# A helical minibinder on a cis-CaaD-like tautomerase

The binder covers a largely hydrophobic surface formed by two target helices, with charged residues along its rim and a loop at one end. The target is a tautomerase cis-CaaD-like domain-containing protein from leotiomyceta, possibly a single domain of it.

Target sequence: MPKWVFNCNAGVFTAAEKKQIAEGMTKLYTSVGLPAFYCHTHFIELAPENMYAGGETPKALTTVSIYHIARGFDTPQVEAFFFKALDDILRPILKPKGIEWESGIYEARRELWRINGLVPPETGSEMEKKWAKENRVTDEEDLFKVQKLSRL

Starting binder, 84 residues: SSEAEEAMEKLVRSMAQGMMMYAVAGMNGGREEEEKEFIAEFLREFGNNLDFLRKLAEYTQENYGDSKAGQIIVALVEKVMAEQ

Predicted complex (target, then binder):
Amino acid sequence: MPKWVFNCNAGVFTAAEKKQIAEGMTKLYTSVGLPAFYCHTHFIELAPENMYAGGETPKALTTVSIYHIARGFDTPQVEAFFFKALDDILRPILKPKGIEWESGIYEARRELWRINGLVPPETGSEMEKKWAKENRVTDEEDLFKVQKLSRL
Amino acid sequence: SSEAEEAMEKLVRSMAQGMMMYAVAGMNGGREEEEKEFIAEFLREFGNNLDFLRKLAEYTQENYGDSKAGQIIVALVEKVMAEQ
């Protein structure tokens, strides 16, 4: 479940720019086999009284919280590649607008992730490939049954 | 498989994924040649580990060889291996 949450000034991004970011972000993860529907891109637009940096109203600031479930990107080398990819997506939009931005990655254990109450398929499994191909959750009843038995 | 073998496989997988994401982003940004040089320079840090580089090329070909990004990465790994 890669999720990118933008906290930004209201009206700073056009609908087209938001969609461009969402599409570019999705291509990163689908290129490595994740289902497209795992990829969430949310824009939280904030009025000036709801956003502060250093106790002051920022002139042009965006923060990006990036939530990853697995630690497959936890080597310094892989992290460097990811941040370069991130810059390729964000810089063409943010830099011309004079926006400063900050990004942070938050990783959680796979066991702490649920989709429709299910533990998602293992990376590279046949079920993950099926979810990627169909771009949806499949086989919910069977998976629920199997996961209850393996936990009991 | 041994504990060291599992660690190598995890490293190979994560490296391939990171390079894939970078290559895809750069292809969209029109900076393919700059990215190839960065990836090649990065891979040269592993130039004394031909077993790792071979496994990386094999994994990337097997999993991403149908994509242009994957083909670029395989070619770069093979280029670095040939330089050793």

All structures and binding outcomes here are computed predictions, with no experimental measurements behind them.

Binder helix 1 supplies most of the interface, placing M21 against target L28, Y29, F73 and F82. Binder M19 and Y22, joined by F38 and F42 from helix 2, surround target F81. Each design makes substitutions in the current lead, the best binder so far, and is compared with it.

## Around the hydrophobic center

E35P+I39Y alters helix 2, where E35 has no stable target contact and I39 only grazes target F81. The binder is expected to bind about as tightly as before. Y39 rests on target F81, while P35 makes no lasting contact. Proline's cost to a helix might offset the added packing, or neither change may matter much.

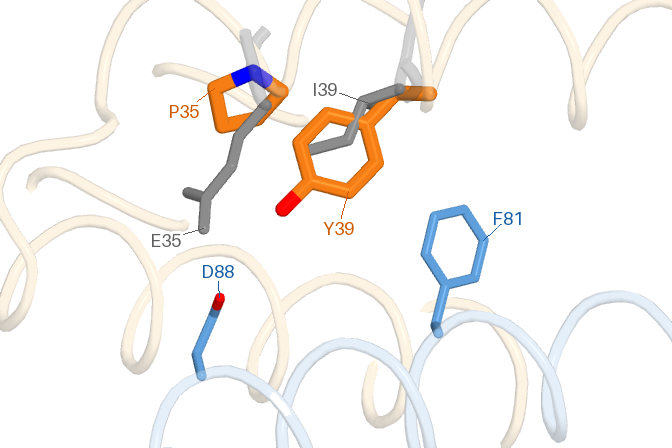
E35P+I39Y near target F81 and D88, with old side chains gray, new ones orange and target residues blue. The close-ups each come from a single predicted structure, whose polar contacts are dashed; a bond that most other predictions lack is treated as absent in the text.

L11V+G18S changes helix 1, where L11 has no regular target partner and G18 brushes target V78 and F81. Predicted affinity is maintained. S18 now lies against target V78, and binder S14 hydrogen-bonds to the backbone of target G72. There seems to be room for a small side chain at position 18, but little reward.

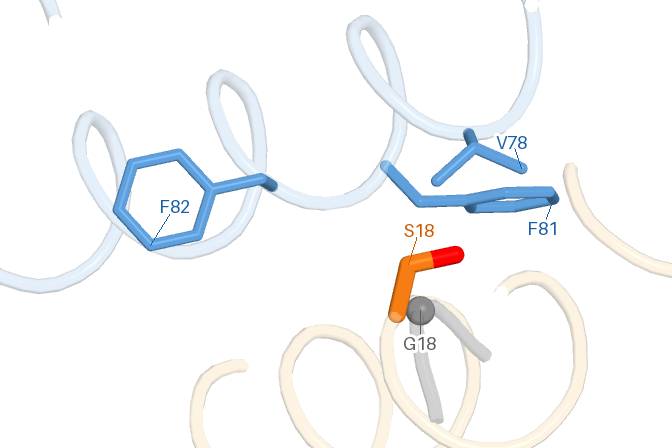
G18S beside target V78, F81 and F82.

A25E replaces a helix 1 alanine that sits against target A85 and D88. The computed verdict is unfavorable. Glutamate additionally reaches target L28 and I89, but brings its carboxylate close to that of target D88. Repulsion, and the cost of placing a charge among nonpolar groups, probably outweigh the extra contact.

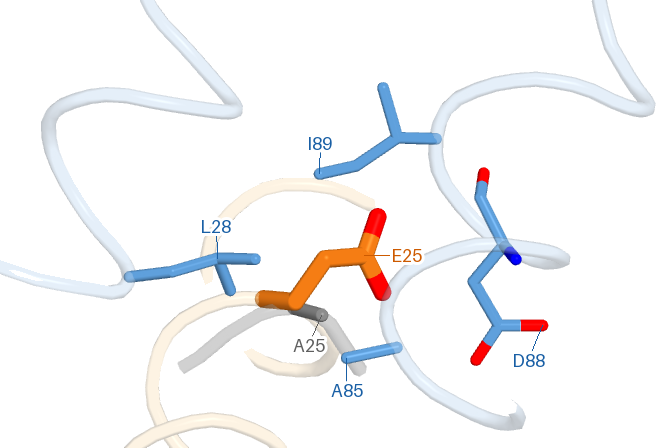
A25E among target L28, A85, D88 and I89.

M20N+N28D changes two helix 1 residues: M20 covers target S31 and V32, and N28 just reaches target K27. The pair loosens predicted binding. N20 hydrogen-bonds to target S31, and D28 forms a salt bridge with target K27. Such bonds compete with water and may not repay the lost methionine packing, though neither substitution is tested alone.

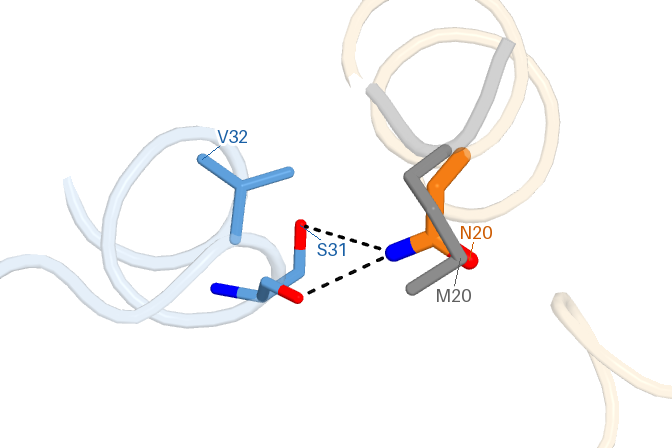
M20N beside target S31 and V32.

M19E replaces a helix 1 methionine lying on target F81. The prediction is a probable impairment. Glutamate still touches the ring, but a carboxylate is costly to strip of water and presumably suits an aromatic surface less well. Keeping a contact is different from keeping its chemistry.

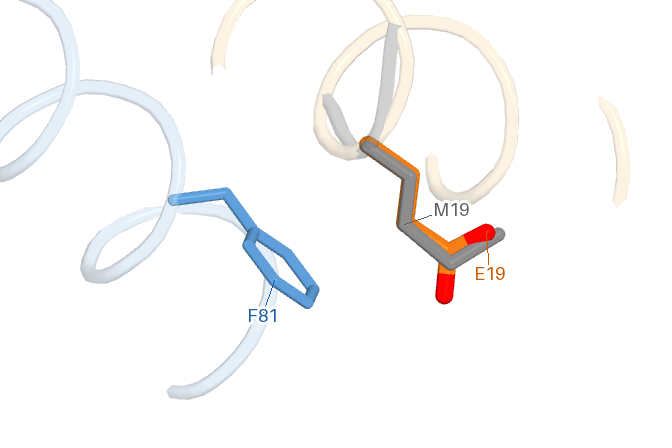
M19E against target F81.

## Along binder helix 1

G29A adds a methyl group near the end of helix 1, where glycine makes no consistent target contact. Its predicted effect is to improve binding, and this design becomes the current lead. A29 touches target D88, and binder M15 gains contact with target V78. Alanine also favors a helix more than glycine does, so both packing and stability may contribute.

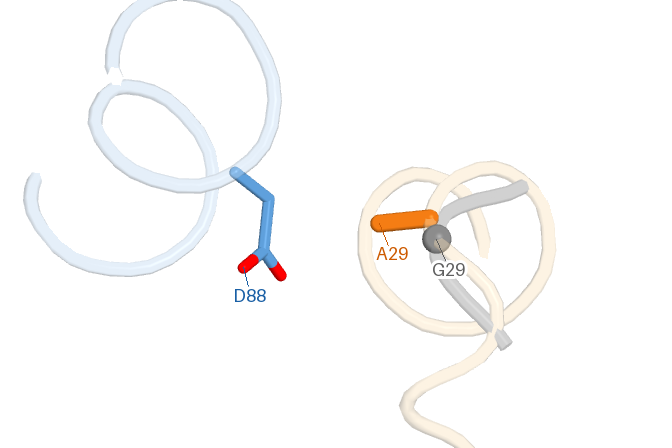
G29A beside target D88.

S14F+M21F introduces two aromatic rings. S14 skims target G72, D74 and V78, while M21 nestles among target L28, Y29, V32 and F82. The binder is expected to bind less tightly. F14 lies on target G72 and D74, and F21 keeps methionine's partners and adds target F73. A rigid ring may fit poorly at either site, but the contacts do not identify the cause.

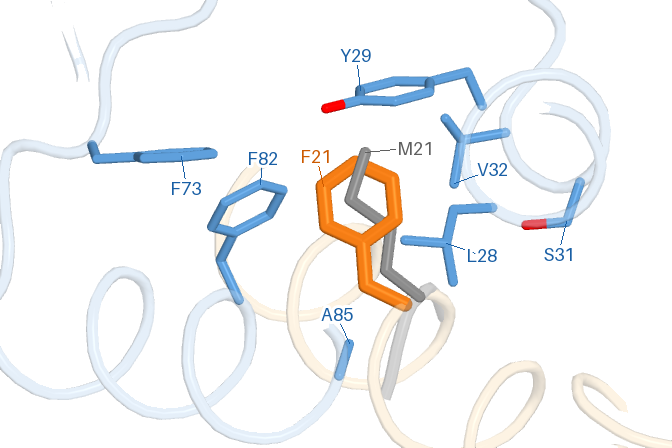
M21F among target L28, Y29, V32, F73 and F82.

V24S replaces a valine resting on target K27 and S31. Computed affinity worsens. Serine hydrogen-bonds to target S31 but gives up the valine's packing. As with the design containing M20N, this suggests that nonpolar cover is worth more here than a hydrogen bond.

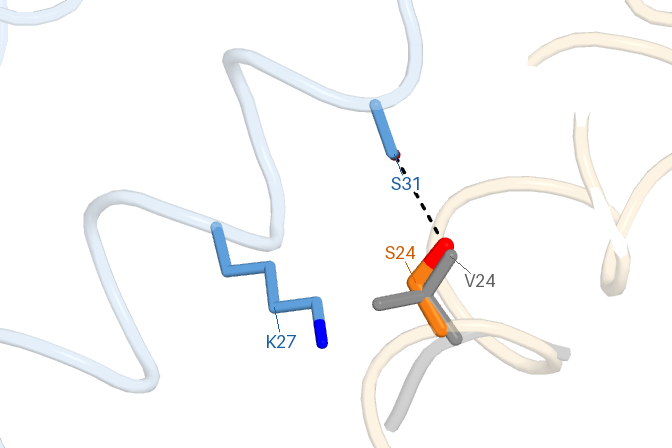
V24S beside target K27 and S31.

## Helix 2 and the periphery

I39K puts a charge where isoleucine lightly touches target F81. The predicted verdict is neutral. Lysine makes equally little contact, and together with the earlier tyrosine this suggests a tolerant edge position.

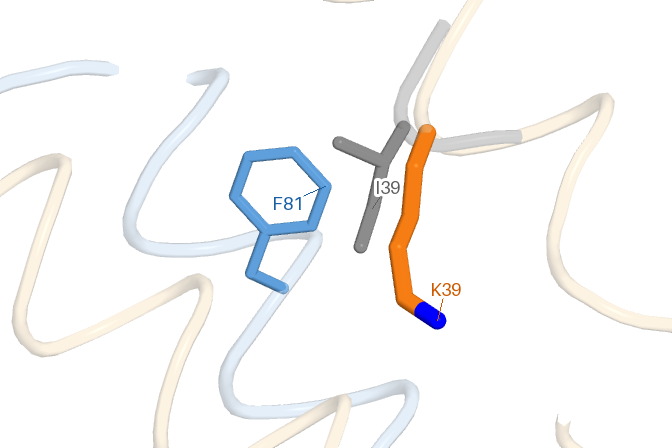
I39K near target F81.

E35M replaces the helix 2 glutamate that lacks a stable target partner. It tightens predicted binding and joins G29A in the current lead. M35 has no stable partner either, so the effect appears indirect: binder E34 gains a salt bridge with target K84, and removing a negative charge in the vicinity of target D88 may help. E35P+I39Y also removes that charge without a gain, perhaps because proline suits a helix far less than methionine.

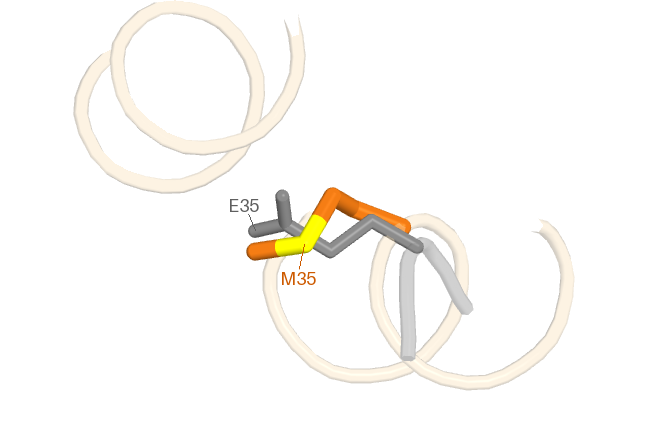
E35M, with no target residue close enough to be drawn.

N28W enlarges a helix 1 residue at the fringe of target K27. The model indicates a probable impairment. Tryptophan spreads over target Q20, G24 and K27, while the bridge from binder E34 to target K84 disappears. The bulky ring may shift how the binder sits, although the contacts give no clear explanation.

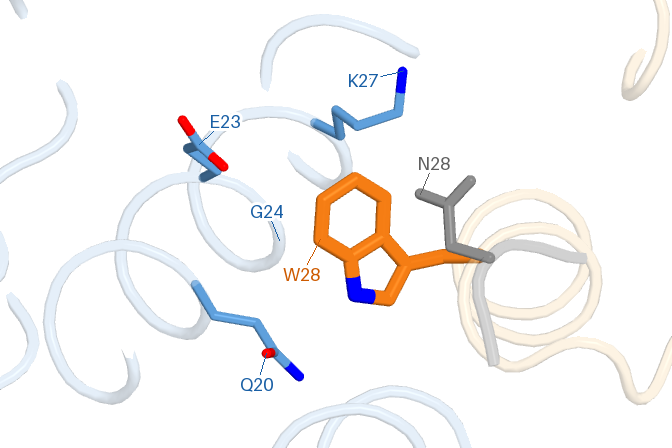
N28W beside target Q20, E23, G24 and K27.

S1H changes the binder's N-terminal residue, which has no persistent target contact. It does essentially nothing to predicted binding. Histidine likewise stays off the interface. The bridge from binder E34 to target K84 is lost here too, so that bridge is unlikely to explain the previous two outcomes.

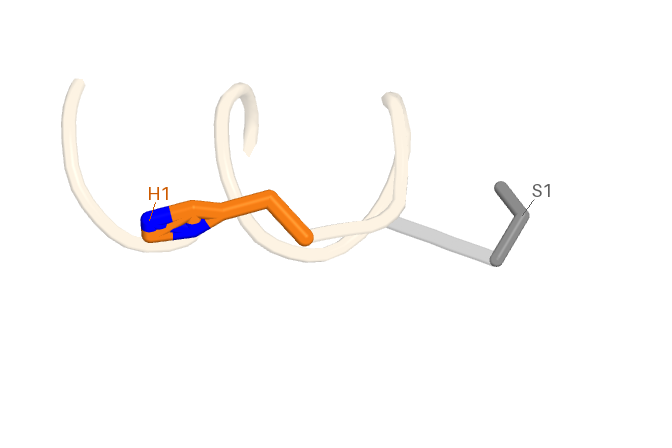
S1H, with the old binder laid onto the new pose and no target residue near enough to draw.

F42T+F46V removes two rings from helix 2: F42 lies on target Q77 and F81, and F46 grazes target Q77. The binder is expected to bind more tightly, and both substitutions enter the current lead. T42 keeps both partners, V46 settles against target Q77, and binder S14 gains a hydrogen bond to target D74. Smaller side chains may let the binder seat better, but neither can be credited separately.

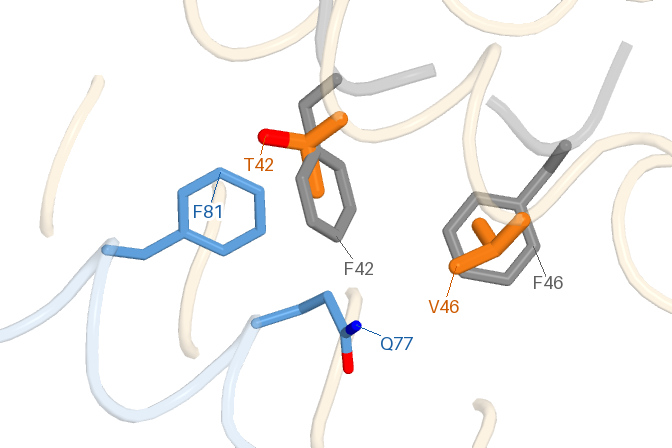
F42T+F46V beside target Q77 and F81.

## The target loop and the neighboring hydrophobic patch

S14D replaces the helix 1 serine now hydrogen-bonded to target D74. Modelled affinity holds steady. Aspartate loses that bond and only brushes target G72 and V78, while binder L11 gains contact with target T75. The bond is apparently either minor or compensated.

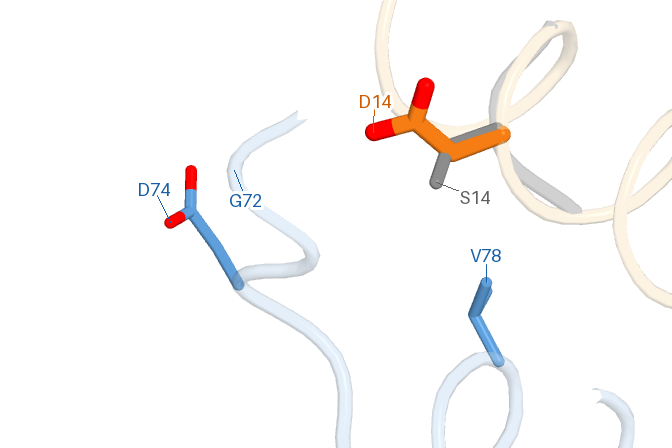
S14D near target G72, D74 and V78.

K10Y replaces a helix 1 lysine that forms a salt bridge with target D74. The computed verdict is neutral. Tyrosine hydrogen-bonds to target D74 and the backbone of target G72, while binder S14 lets go of that aspartate. One set of polar contacts seems to stand in for another.

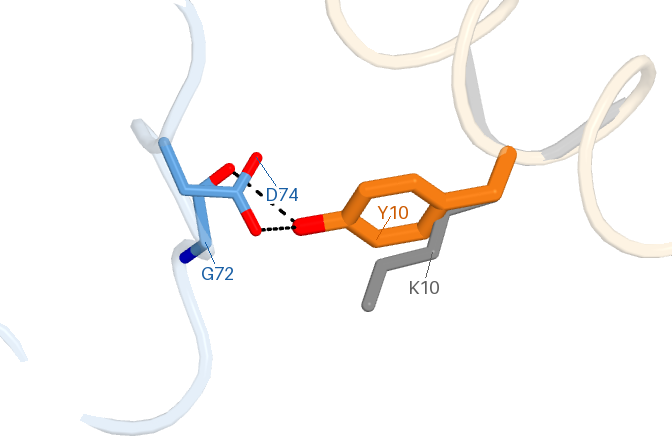
K10Y beside target G72 and D74.

K10R+M21I changes the same salt-bridging lysine and the methionine touching target L28, Y29, V32 and F82. The pair preserves predicted binding. Arginine keeps the bridge, whereas isoleucine retains only target L28 and V32. A shorter aliphatic side chain may be enough, unless arginine is masking a loss.

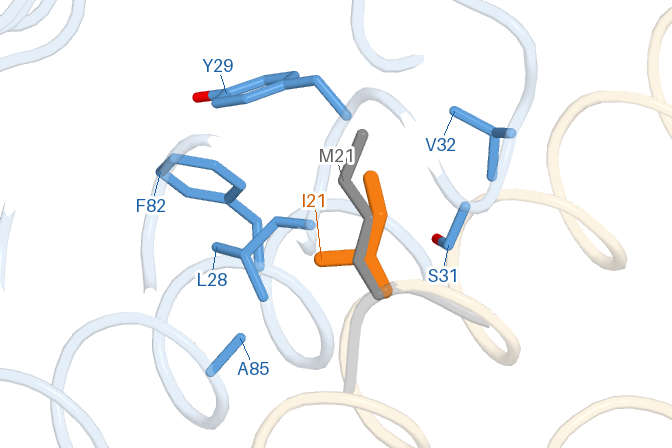
M21I among target L28, Y29, V32 and F82.

## The interface as a whole

The best design carries G29A+E35M+F42T+F46V and is predicted to bind far better than the start, with a confidently modelled interface.

Final binder: SSEAEEAMEKLVRSMAQGMMMYAVAGMNAGREEEMKEFIAETLREVGNNLDFLRKLAEYTQENYGDSKAGQIIVALVEKVMAEQ

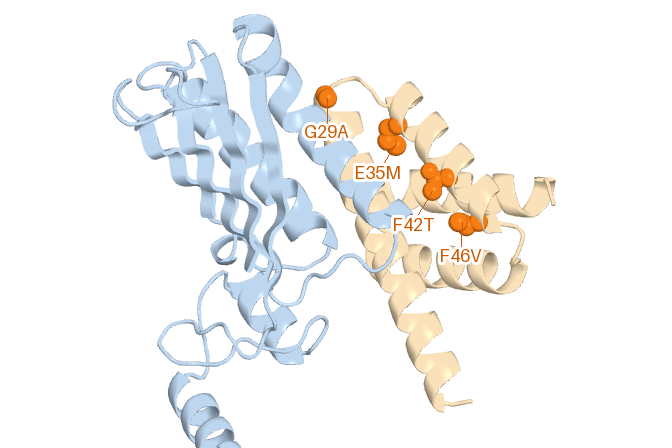
The final complex, with the target pale blue, the binder pale orange and the side chains that differ from the start as orange spheres.

The predictions favor a nonpolar face on binder helix 1. Binder M20, M21 and V24 cover the target helix running from K27 to V32, while binder M19, Y22 and F38 enclose target F81. Near target A85 and D88, they favor alanine at binder positions 25 and 29, with binder R31 supplying a complementary charge. On helix 2, they prefer methionine to glutamate at 35, and threonine and valine together to the phenylalanines at 42 and 46.

Binder position 10 can meet target D74 with either a positive charge or a hydrogen-bond donor, and positions 1 and 39 appear tolerant. The changes to avoid are glutamate at binder 19 or 25, serine at 24, tryptophan at 28, and the pairs M20N+N28D and S14F+M21F. On this surface, the predictions reward side chains of fitting size and polarity more reliably than additional contacts.